# Reading a nanobody interface through its substitutions

The target is a Roadblock/LC7 domain-containing protein from Comamonadaceae.

Target sequence: MTTVEAFIYQLAAFPGVEGCALVDADTGMAWHHAGSMPDMEQIGEASIEFWRVHKRLSSHFRDFGNFNSSAHSFANRVIALFPCSREPALVLVCVATKGNIDWVRWGEKLAGLKHALALPRDQHLAGG

Starting nanobody, numbered sequentially rather than by an antibody scheme: QVQLVESGGGLVQAGDSLTLSCAASGRTSDTIGLGWFRQHPGKEREFVASIKVSNGRPYYADSVKGRFTISRDDVKNMVYLQMNSLKPEDTAVYYCAAPVWYDSSGEYIAEYYWGQGTQVTVSS

Modelled complex:
């Protein structure tokens, strides 16, 4: 089990979280997914369109600072999107119930995932 | 590692159709899918279309939806891009790409492997 896979499993295992998918925002393909949601891969891949709309419109919001996240509320669930890396453009999609979720601890784990995704590429970013 | 070779580019008239092919060889089991990107003169590469290996699900950039179709031949490890109703703004070098990643204990590498590119020129 890779370090990135381990983080995605842990993020998806939080009480109230039903699934997570790490999705390539350019190709639209989920690289990893985890959780109890049976269609998490397809839900993650469909959800990347929310991110693509934000990215296409981002020049209108450049004075707002960096984009942190978006949340899309349904009757029973929330789909939340969190940019994790820029090259490749990976986005974490989280499907969760509308209950008491420890978002503080979840966010700390997400920061760990972002750090893990950055490690080898930060050393040689320009060399690609 | 994966090797990708594009073919099928050329000069066509606006409104024509063209099919690009991408032959994948080597360690293709490490890829989750194959995709097409294109690069207009003086611009960064932009996404065109992709197809996932596990389920054949395609994904398209908005600018090509309804005109381009991606497909895959699993036996031959070939991916095709059928380009219909071509416009001068489709003129670009088209690249086949494969997202590949791996991790060893505590290390993660995510990269695209790229083909050499094939030129498509659409005259008005």
């Amino acid at each position: 089990m890779t370090t990135v896979e381990a983080f995605i499993y842990q993020l998806a295992a939080f009480p109230g979280v039903e699934g997570c998918a790490l999705v390539d925002a350019d190709t639209g393909m989920a690289w990893h997914h985890a959780g109890s949601m049976p269609d998490m891969e397809q839900i993650g891949e469909a959800s990347i369109e929310f991110w693509r709309v934000h990215k296409r419109l981002s020049s209108h919001f450049r004075d707002f600072g960096n984009f942190n996240s978006s949340a899309h509320s349904f009757a029973n669930r929330v789909i939340a999107l969190f940019p994790c890396s820029r090259e490749p453009a990976l986005v974490l999609v989280c499907v969760a119930t509308k209950g008491n979720i420890d978002w503080v601890r979840w966010g700390e784990k997400l920061a760990g995932l972002k750090h893990a995704l950055a490690l080898p590429r930060d050393q040689h970013l320009a060399g690609g | 590692q994966v090797q990708l070779v594009e073919s099928g580019g050329g000069l066509v008239q606006a409104g024509d159709s063209l099919t690009l092919s991408c032959a994948a060889s080597g360690r293709t089991s490490d890829t989750i899918g194959l995709g097409w990107f294109r690069q207009h003169p003086g611009k960064e590469r932009e996404f065109v279309a992709s197809i996932k290996v596990s389920n054949g699900r395609p994904y398209y950039a908005d600018s090509v939806k309804g005109r381009f179709t991606i497909s895959r031949d699993d036996v031959k490890n070939m991916v095709y891009l059928q380009m219909n109703s071509l416009k001068p703004e489709d003129t670009a070098v088209y690249y086949c790409a494969a997202p590949v990643w791996y991790d060893s204990s505590g290390e993660y590498i995510a990269e695209y492997y790229w083909g050499q590119g094939t030129q498509v020129t659409v005259s008005s």

All structures and effects on binding described here are computed, not measured.

## 1. Positions 52 and 107

What happens if we change the binder's lysine 52 to isoleucine and glutamate 107 to aspartate? In CDR2, Lys52 packs against target Met29, hydrogen-bonds to the Ala30 backbone and forms salt bridges with Glu41 and Glu45. Glu107, in CDR3, grazes target Thr3.

The pair is computed to be unfavorable, so the starting design remains the baseline. No reliable pose emerges. Losing lysine's charge beside the glutamates is the likeliest cause, though neither substitution is tested alone.

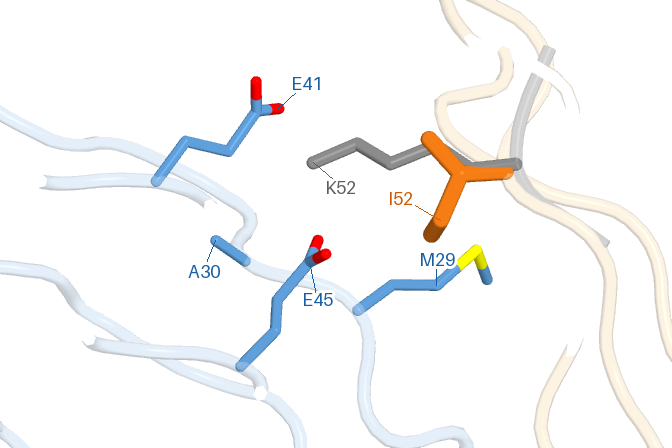
Lysine 52 to isoleucine, laid onto the earlier pose near target Met29, Ala30, Glu41 and Glu45, with the old side chain gray, the new one orange and target residues blue. Here and below, any dashes link polar atoms that lie close in one sampled model; the description keeps to bonds found in a majority of the models.

## 2. Positions 106 and 110

How does CDR3 take glycine 106 to proline with alanine 110 to lysine? The Gly106 backbone hydrogen-bonds to target Thr3, and Ala110 rests against target Trp31 and Pro88.

This mutant is computed to be unfavorable and cannot be placed confidently. Proline may distort the loop, or lysine may crowd a spot suited to a methyl group.

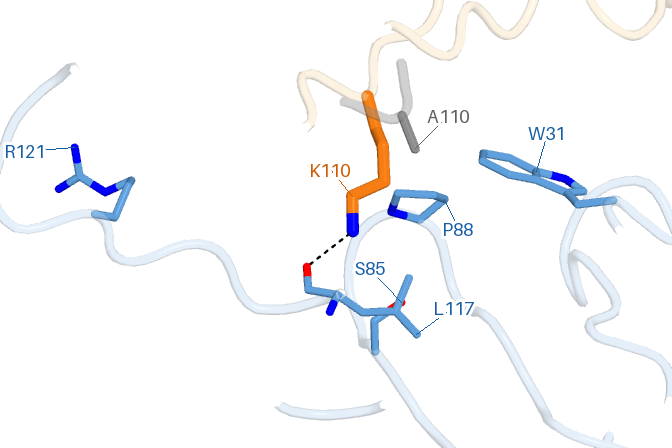
Alanine 110 to lysine, with target Trp31, Pro88, Leu117 and Arg121.

## 3. Positions 33, 51, 55 and 107

Consider glycine 33 to isoleucine, isoleucine 51 to valine, asparagine 55 to lysine and glutamate 107 to threonine. Gly33 in CDR1 and Ile51 in CDR2 brush target Met29, while Asn55 brushes target Glu41 and Glu107 target Thr3. What follows from changing them together?

The set is computed to be unfavorable, and its pose is uncertain. Such faint contacts explain little, although bulk replacing glycine could disturb the binder's own structure.

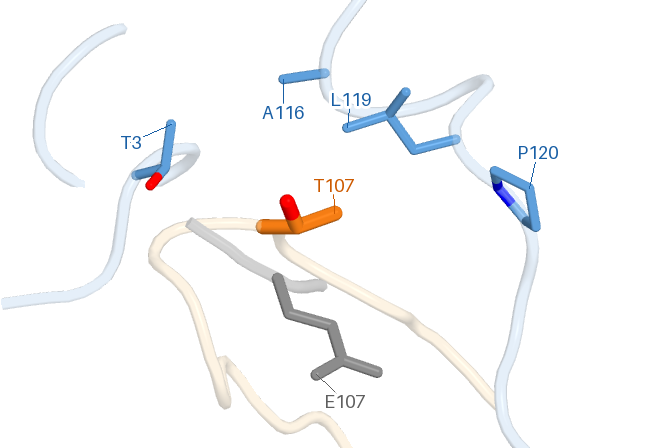
Glutamate 107 to threonine, with target Thr3, Ala116, Leu119 and Pro120.

## 4. Positions 57 and 112

What about arginine 57 to lysine with tyrosine 112 to aspartate? Arg57 in CDR2 just reaches target Glu45. Tyr112 in CDR3 hydrogen-bonds to target Asp24 and lies against Thr27.

The result is computed to be about neutral, and the baseline stands. The binder shifts: Lys57 forms a salt bridge with target Glu45, and Asp112 skims target Arg121 and His124. Binder Tyr59 and Ala110 gain packing, but framework Phe37 leaves target Asp26 and Thr27. Gains and losses apparently cancel.

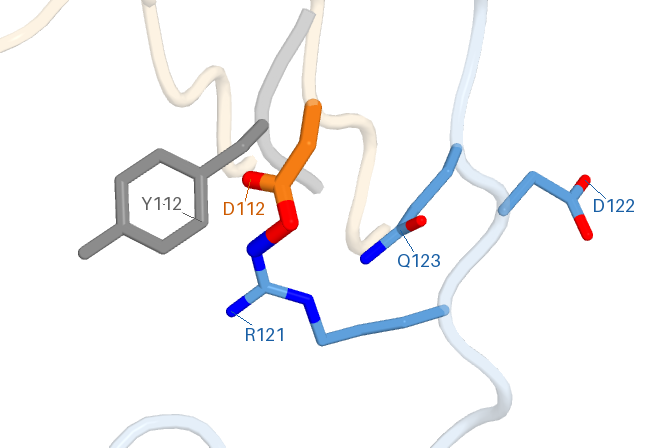
Tyrosine 112 to aspartate, with the old binder laid onto the new pose near target Arg121, Asp122 and Gln123.

## 5. Positions 33, 59, 107 and 112

Now take glycine 33 to serine, tyrosine 59 to arginine, glutamate 107 to phenylalanine and tyrosine 112 to arginine. Tyr59 in CDR2 covers target Gly28 and hydrogen-bonds to Glu49; the others sit as before. Where does this leave us?

The combination is computed to be unfavorable, with no dependable pose. Flexible arginines may substitute poorly for flat rings, but no single culprit is established.

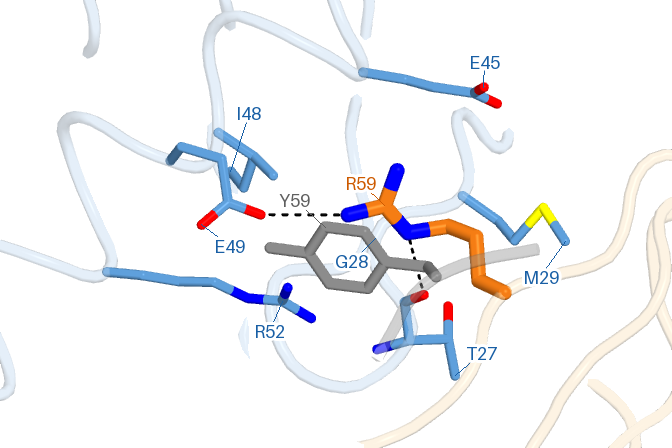
Tyrosine 59 to arginine, with target Gly28, Glu45, Glu49 and Arg52.

## 6. Positions 105 and 108

What do serine 105 to proline and tyrosine 108 to phenylalanine do in CDR3? Ser105 has no lasting target contact, whereas Tyr108 nestles against target Val4, Trp31 and Leu117.

Together they are computed to be strongly favorable, and the mutant becomes the baseline. Pro105 packs against target Met1 and Thr3, Phe108 keeps tyrosine's partners, and binder Asp103 now engages target Thr3 and Val4. Proline may steady the loop, and dropping the hydroxyl may suit the hydrophobic patch; their shares cannot be separated.

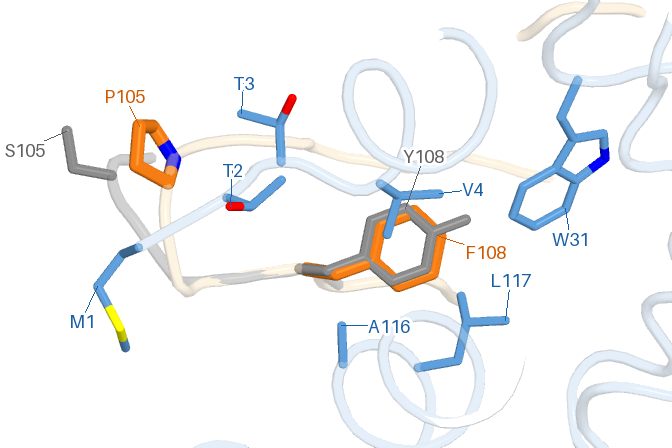
Tyrosine 108 to phenylalanine and serine 105 to proline, with target Met1, Thr3, Val4, Trp31 and Leu117.

## 7. Position 100

Does valine 100 to isoleucine matter, at a CDR3 position without steady target contact?

It is computed to be essentially neutral and is not kept. Ile100 only grazes target Trp31, probably too lightly to count.

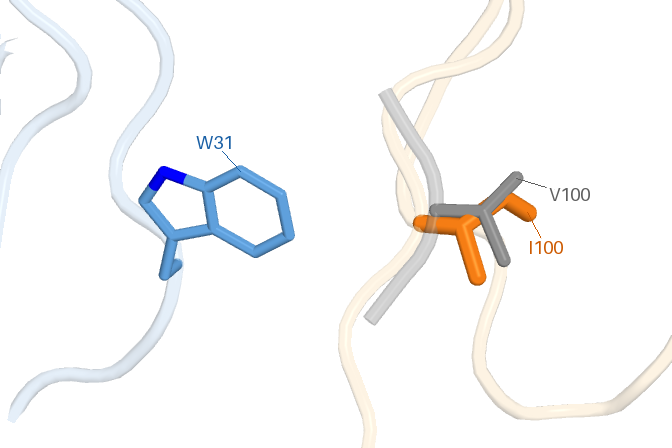
Valine 100 to isoleucine, beside target Trp31.

## 8. Positions 51 and 103

Next come isoleucine 51 to methionine and aspartate 103 to tyrosine. Ile51 brushes target Met29. Asp103 packs against target Thr3 and Val4 and hydrogen-bonds to the backbone of Val4 and Glu5, despite Glu5's like charge. What would you expect?

The pair is computed to be strongly unfavorable, and no convincing pose is found. Aspartate is well shaped to accept hydrogen bonds from backbone amides at the start of a helix, a role tyrosine probably cannot fill. Met51 may also contribute.

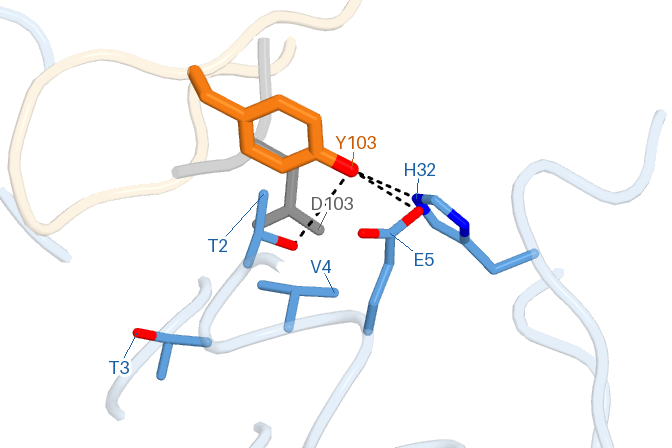
Aspartate 103 to tyrosine, with target Thr3, Val4, Glu5 and His32.

## 9. Positions 51, 57, 59 and 103

What if we combine isoleucine 51 to leucine, arginine 57 to leucine, tyrosine 59 to phenylalanine and aspartate 103 to threonine? In this baseline, Arg57 forms a salt bridge with target Glu45, and Tyr59 packs broadly while hydrogen-bonding to target Glu49 and Arg52. Ile51 and Asp103 sit as just described.

This is computed to be strongly unfavorable, again without a trustworthy pose. Stripping several polar interactions at once is a plausible cause.

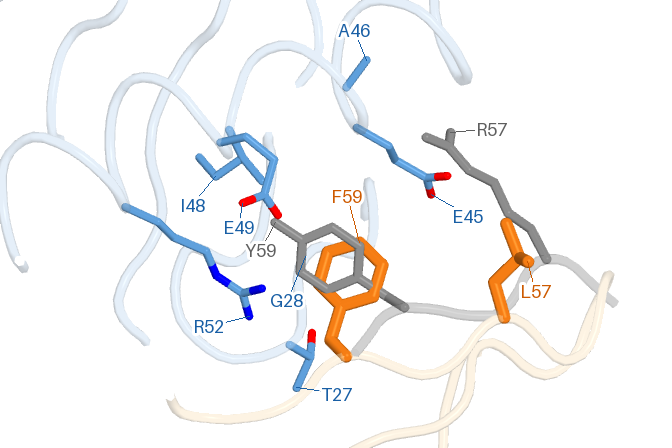
Tyrosine 59 to phenylalanine and arginine 57 to leucine, with target Gly28, Glu45, Glu49 and Arg52.

## 10. Position 105

Pro105 lies against target Met1 and Thr3. How does proline 105 to leucine compare?

The substitution is computed to be unfavorable. Leu105 makes no steady contact, and binder Asp103 loses its packing and hydrogen bond with target Val4. Position 105 therefore seems to influence how the neighboring loop sits.

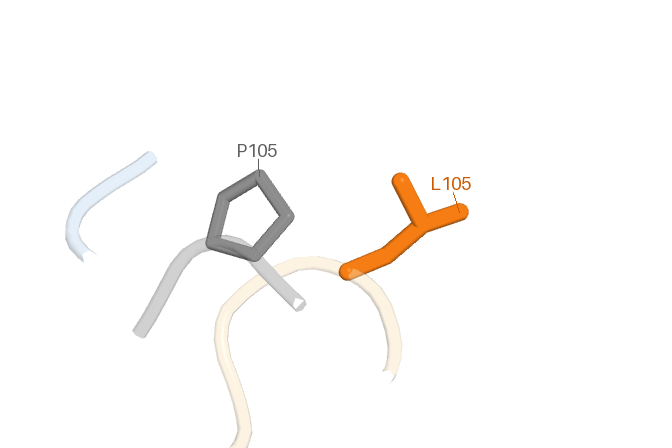
Proline 105 to leucine, with the old binder laid onto the new pose and no target residue close enough to draw.

## 11. Positions 57 and 109

Suppose we change arginine 57 to threonine and isoleucine 109 to threonine. Arg57 pairs with target Glu45, and Ile109 in CDR3 leans on target Arg121. Which way does it go?

The mutant is computed to be favorable and takes over as the baseline. Neither threonine contacts the target steadily. Binder Trp101 gains target Leu22 and binder Tyr112 gains target Pro88, while some CDR1 and CDR2 contacts lapse. The benefit may come from a small reseating, but the Arg57 salt bridge appears dispensable.

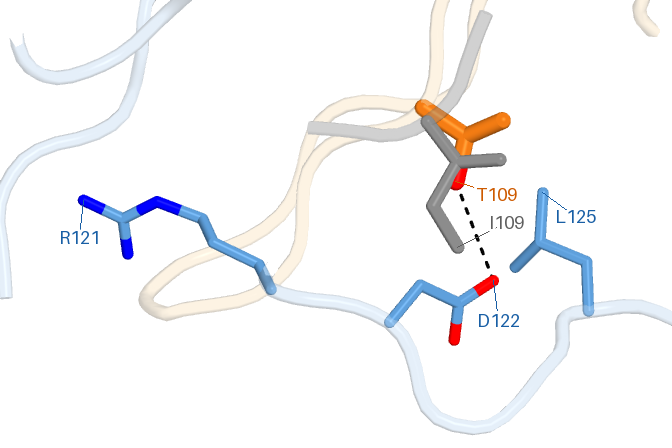
Isoleucine 109 to threonine, near target Arg121, Asp122 and Leu125.

## 12. Position 109

With Thr109 making no lasting target contact, what does threonine 109 to lysine bring?

It is computed to be unfavorable. Lys109 finds no steady partner either, and binder Tyr112 leaves target Pro88, though some earlier contacts return. These changes offer no clear explanation.

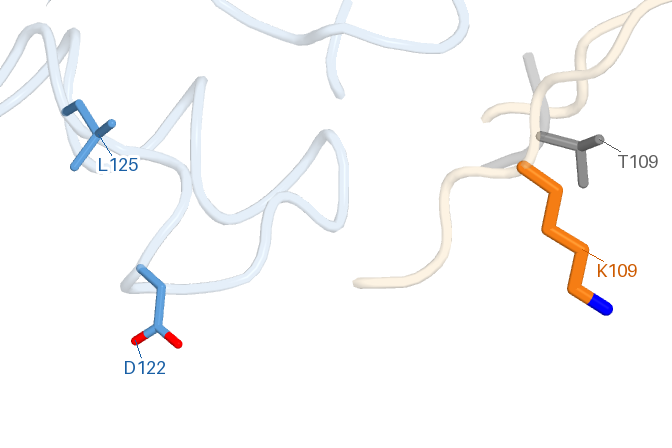
Threonine 109 to lysine, near target Asp122 and Leu125.

## 13. Position 99

Early in CDR3, Pro99 packs against target Trp31. What is the effect of proline 99 to threonine?

This substitution is computed to be favorable and joins the baseline. Thr99 retains the Trp31 contact, and binder Glu107 moves away from the like-charged target Asp122. That separation also occurs in the preceding mutant, so a more accommodating backbone may be the better explanation.

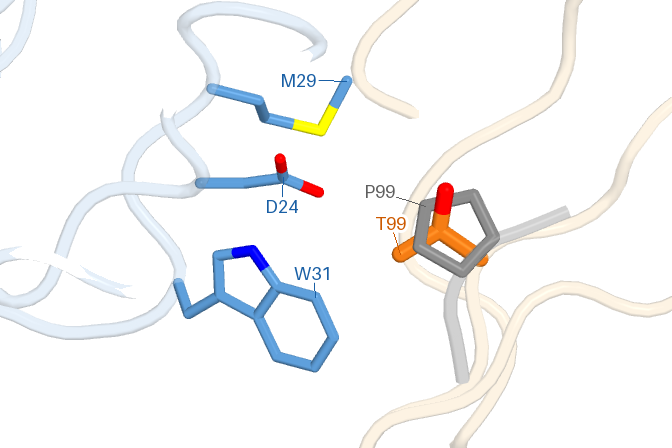
Proline 99 to threonine, with target Asp24, Met29 and Trp31.

## 14. Positions 59 and 109

How do tyrosine 59 to threonine and threonine 109 to glycine fare? Tyr59 now covers target Gly28, Met29 and Glu45 and hydrogen-bonds to Glu45. Thr109 now touches target Arg121.

They are computed to be strongly unfavorable, leaving the pose unresolved. Threonine probably cannot match tyrosine's reach, and glycine may loosen CDR3.

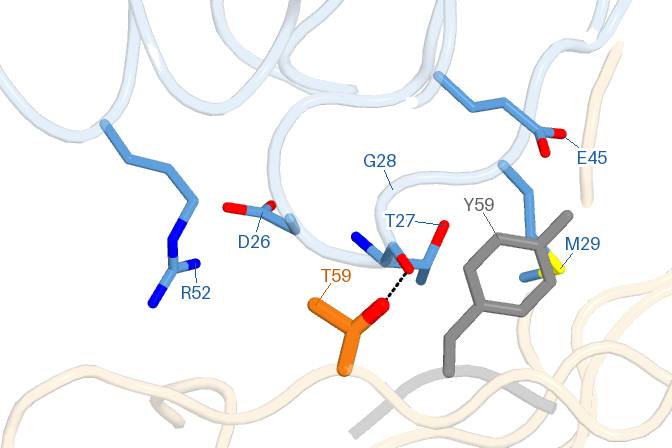
Tyrosine 59 to threonine, with target Gly28, Met29, Glu45 and Arg52.

## 15. Positions 52 and 101

What about lysine 52 to arginine with tryptophan 101 to phenylalanine? Lys52 holds target Met29, Glu41 and Glu45, while Trp101 in CDR3 spans target Val4, Leu22 and Trp31.

The pair is computed to be strongly unfavorable. Arg52 preserves lysine's contacts and adds a hydrogen bond to the target Ala30 backbone. Phe101 touches target Trp31 and His32 but loses Val4 and Leu22. The smaller ring is the likelier cause, though it is not isolated.

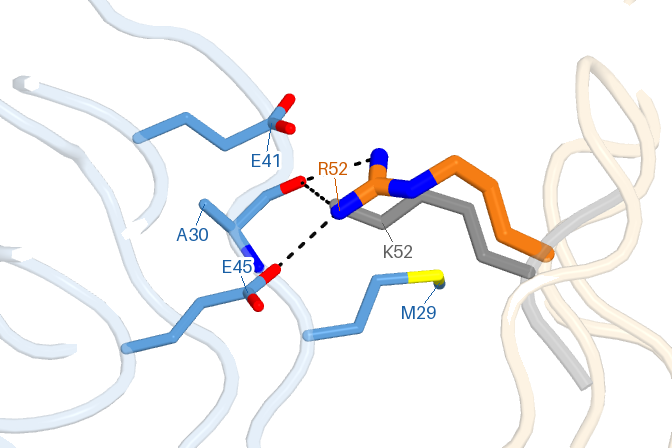
Lysine 52 to arginine, with target Met29, Ala30, Glu41 and Glu45.

## 16. Positions 105 and 111

Pro105 rests on target Met1 and Thr3, and Glu111 in CDR3 skims target Trp31. What comes of proline 105 to arginine with glutamate 111 to leucine?

The outcome is computed to be unfavorable. Leu111 packs against target His124 and Leu125, but Arg105 merely brushes target Thr3. As with leucine, a longer side chain may fit position 105 poorly.

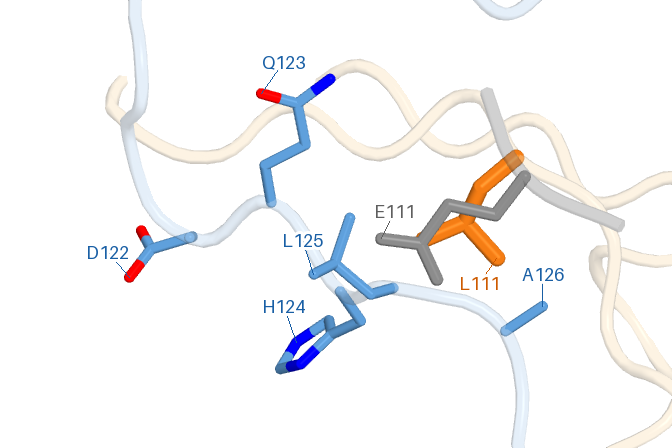
Glutamate 111 to leucine, with target Asp122, His124 and Leu125.

## 17. Positions 31, 58, 105 and 106

Consider threonine 31 to valine, proline 58 to threonine, proline 105 to threonine and glycine 106 to aspartate. Thr31 in CDR1 and Pro58 in CDR2 lack steady target contacts. Pro105 packs against target Met1 and Thr3, and Gly106 grazes Met1. What is your guess?

The set is computed to be favorable and becomes the baseline. Of the new residues, only Thr105 touches the target, lightly, at Met1 and Thr3. Elsewhere, binder Trp101 gains target Glu5, Tyr112 gains target Trp31, and the Ala110 backbone hydrogen-bonds to target Arg121. The benefit seems indirect and cannot be assigned to one substitution.

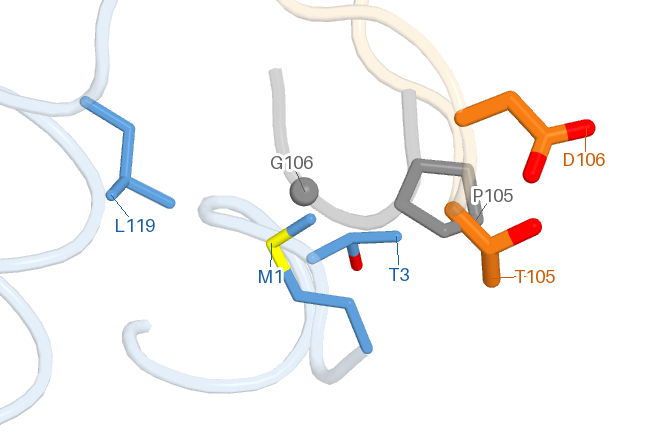
Proline 105 to threonine and glycine 106 to aspartate, with target Met1, Thr3 and Leu119.

## What the target asks of a binder

The best design carries the substitutions from mutants 6, 11, 13 and 17, with threonine superseding proline at 105. It is computed to be far more favorable than the start, and its interface is modelled with confidence.

Final sequence: QVQLVESGGGLVQAGDSLTLSCAASGRTSDVIGLGWFRQHPGKEREFVASIKVSNGTTYYADSVKGRFTISRDDVKNMVYLQMNSLKPEDTAVYYCAATVWYDSTDEFTAEYYWGQGTQVTVSS

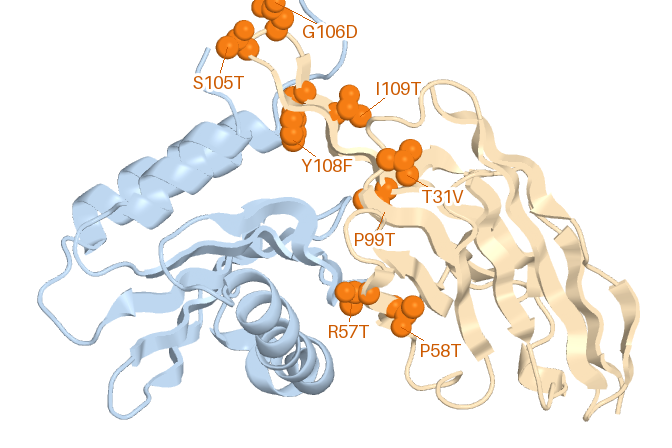
The final complex, with the target pale blue, the binder pale orange and side chains that differ from the start as orange spheres.

The predictions favor aromatic coverage of the target's hydrophobic patch: binder Trp101 against Val4, Leu22 and Trp31, and Phe108 against Val4 and Leu117. Binder Ile32, Thr99 and the small Ala110 also pack around target Trp31, while framework Phe37 and Phe47 meet target Thr27.

Around this core, they favor well-placed polar groups. Binder Asp103 meets the backbone of target Val4 and Glu5, Lys52 supplies positive charge to target Glu41 and Glu45, and Tyr59 offers a ring and hydroxyl to target Glu45. Binder Glu111 pairs with target Arg121, and Tyr112 hydrogen-bonds to target Asp24, although a mutant lacking it is computed to be about neutral.

The predictions argue against leucine at binder position 105, where compact residues appear preferable, and against lysine at 109. With less certainty, because these substitutions come in combinations, they discourage shrinking Trp101, replacing Asp103 or Tyr59, and removing the charge at 52.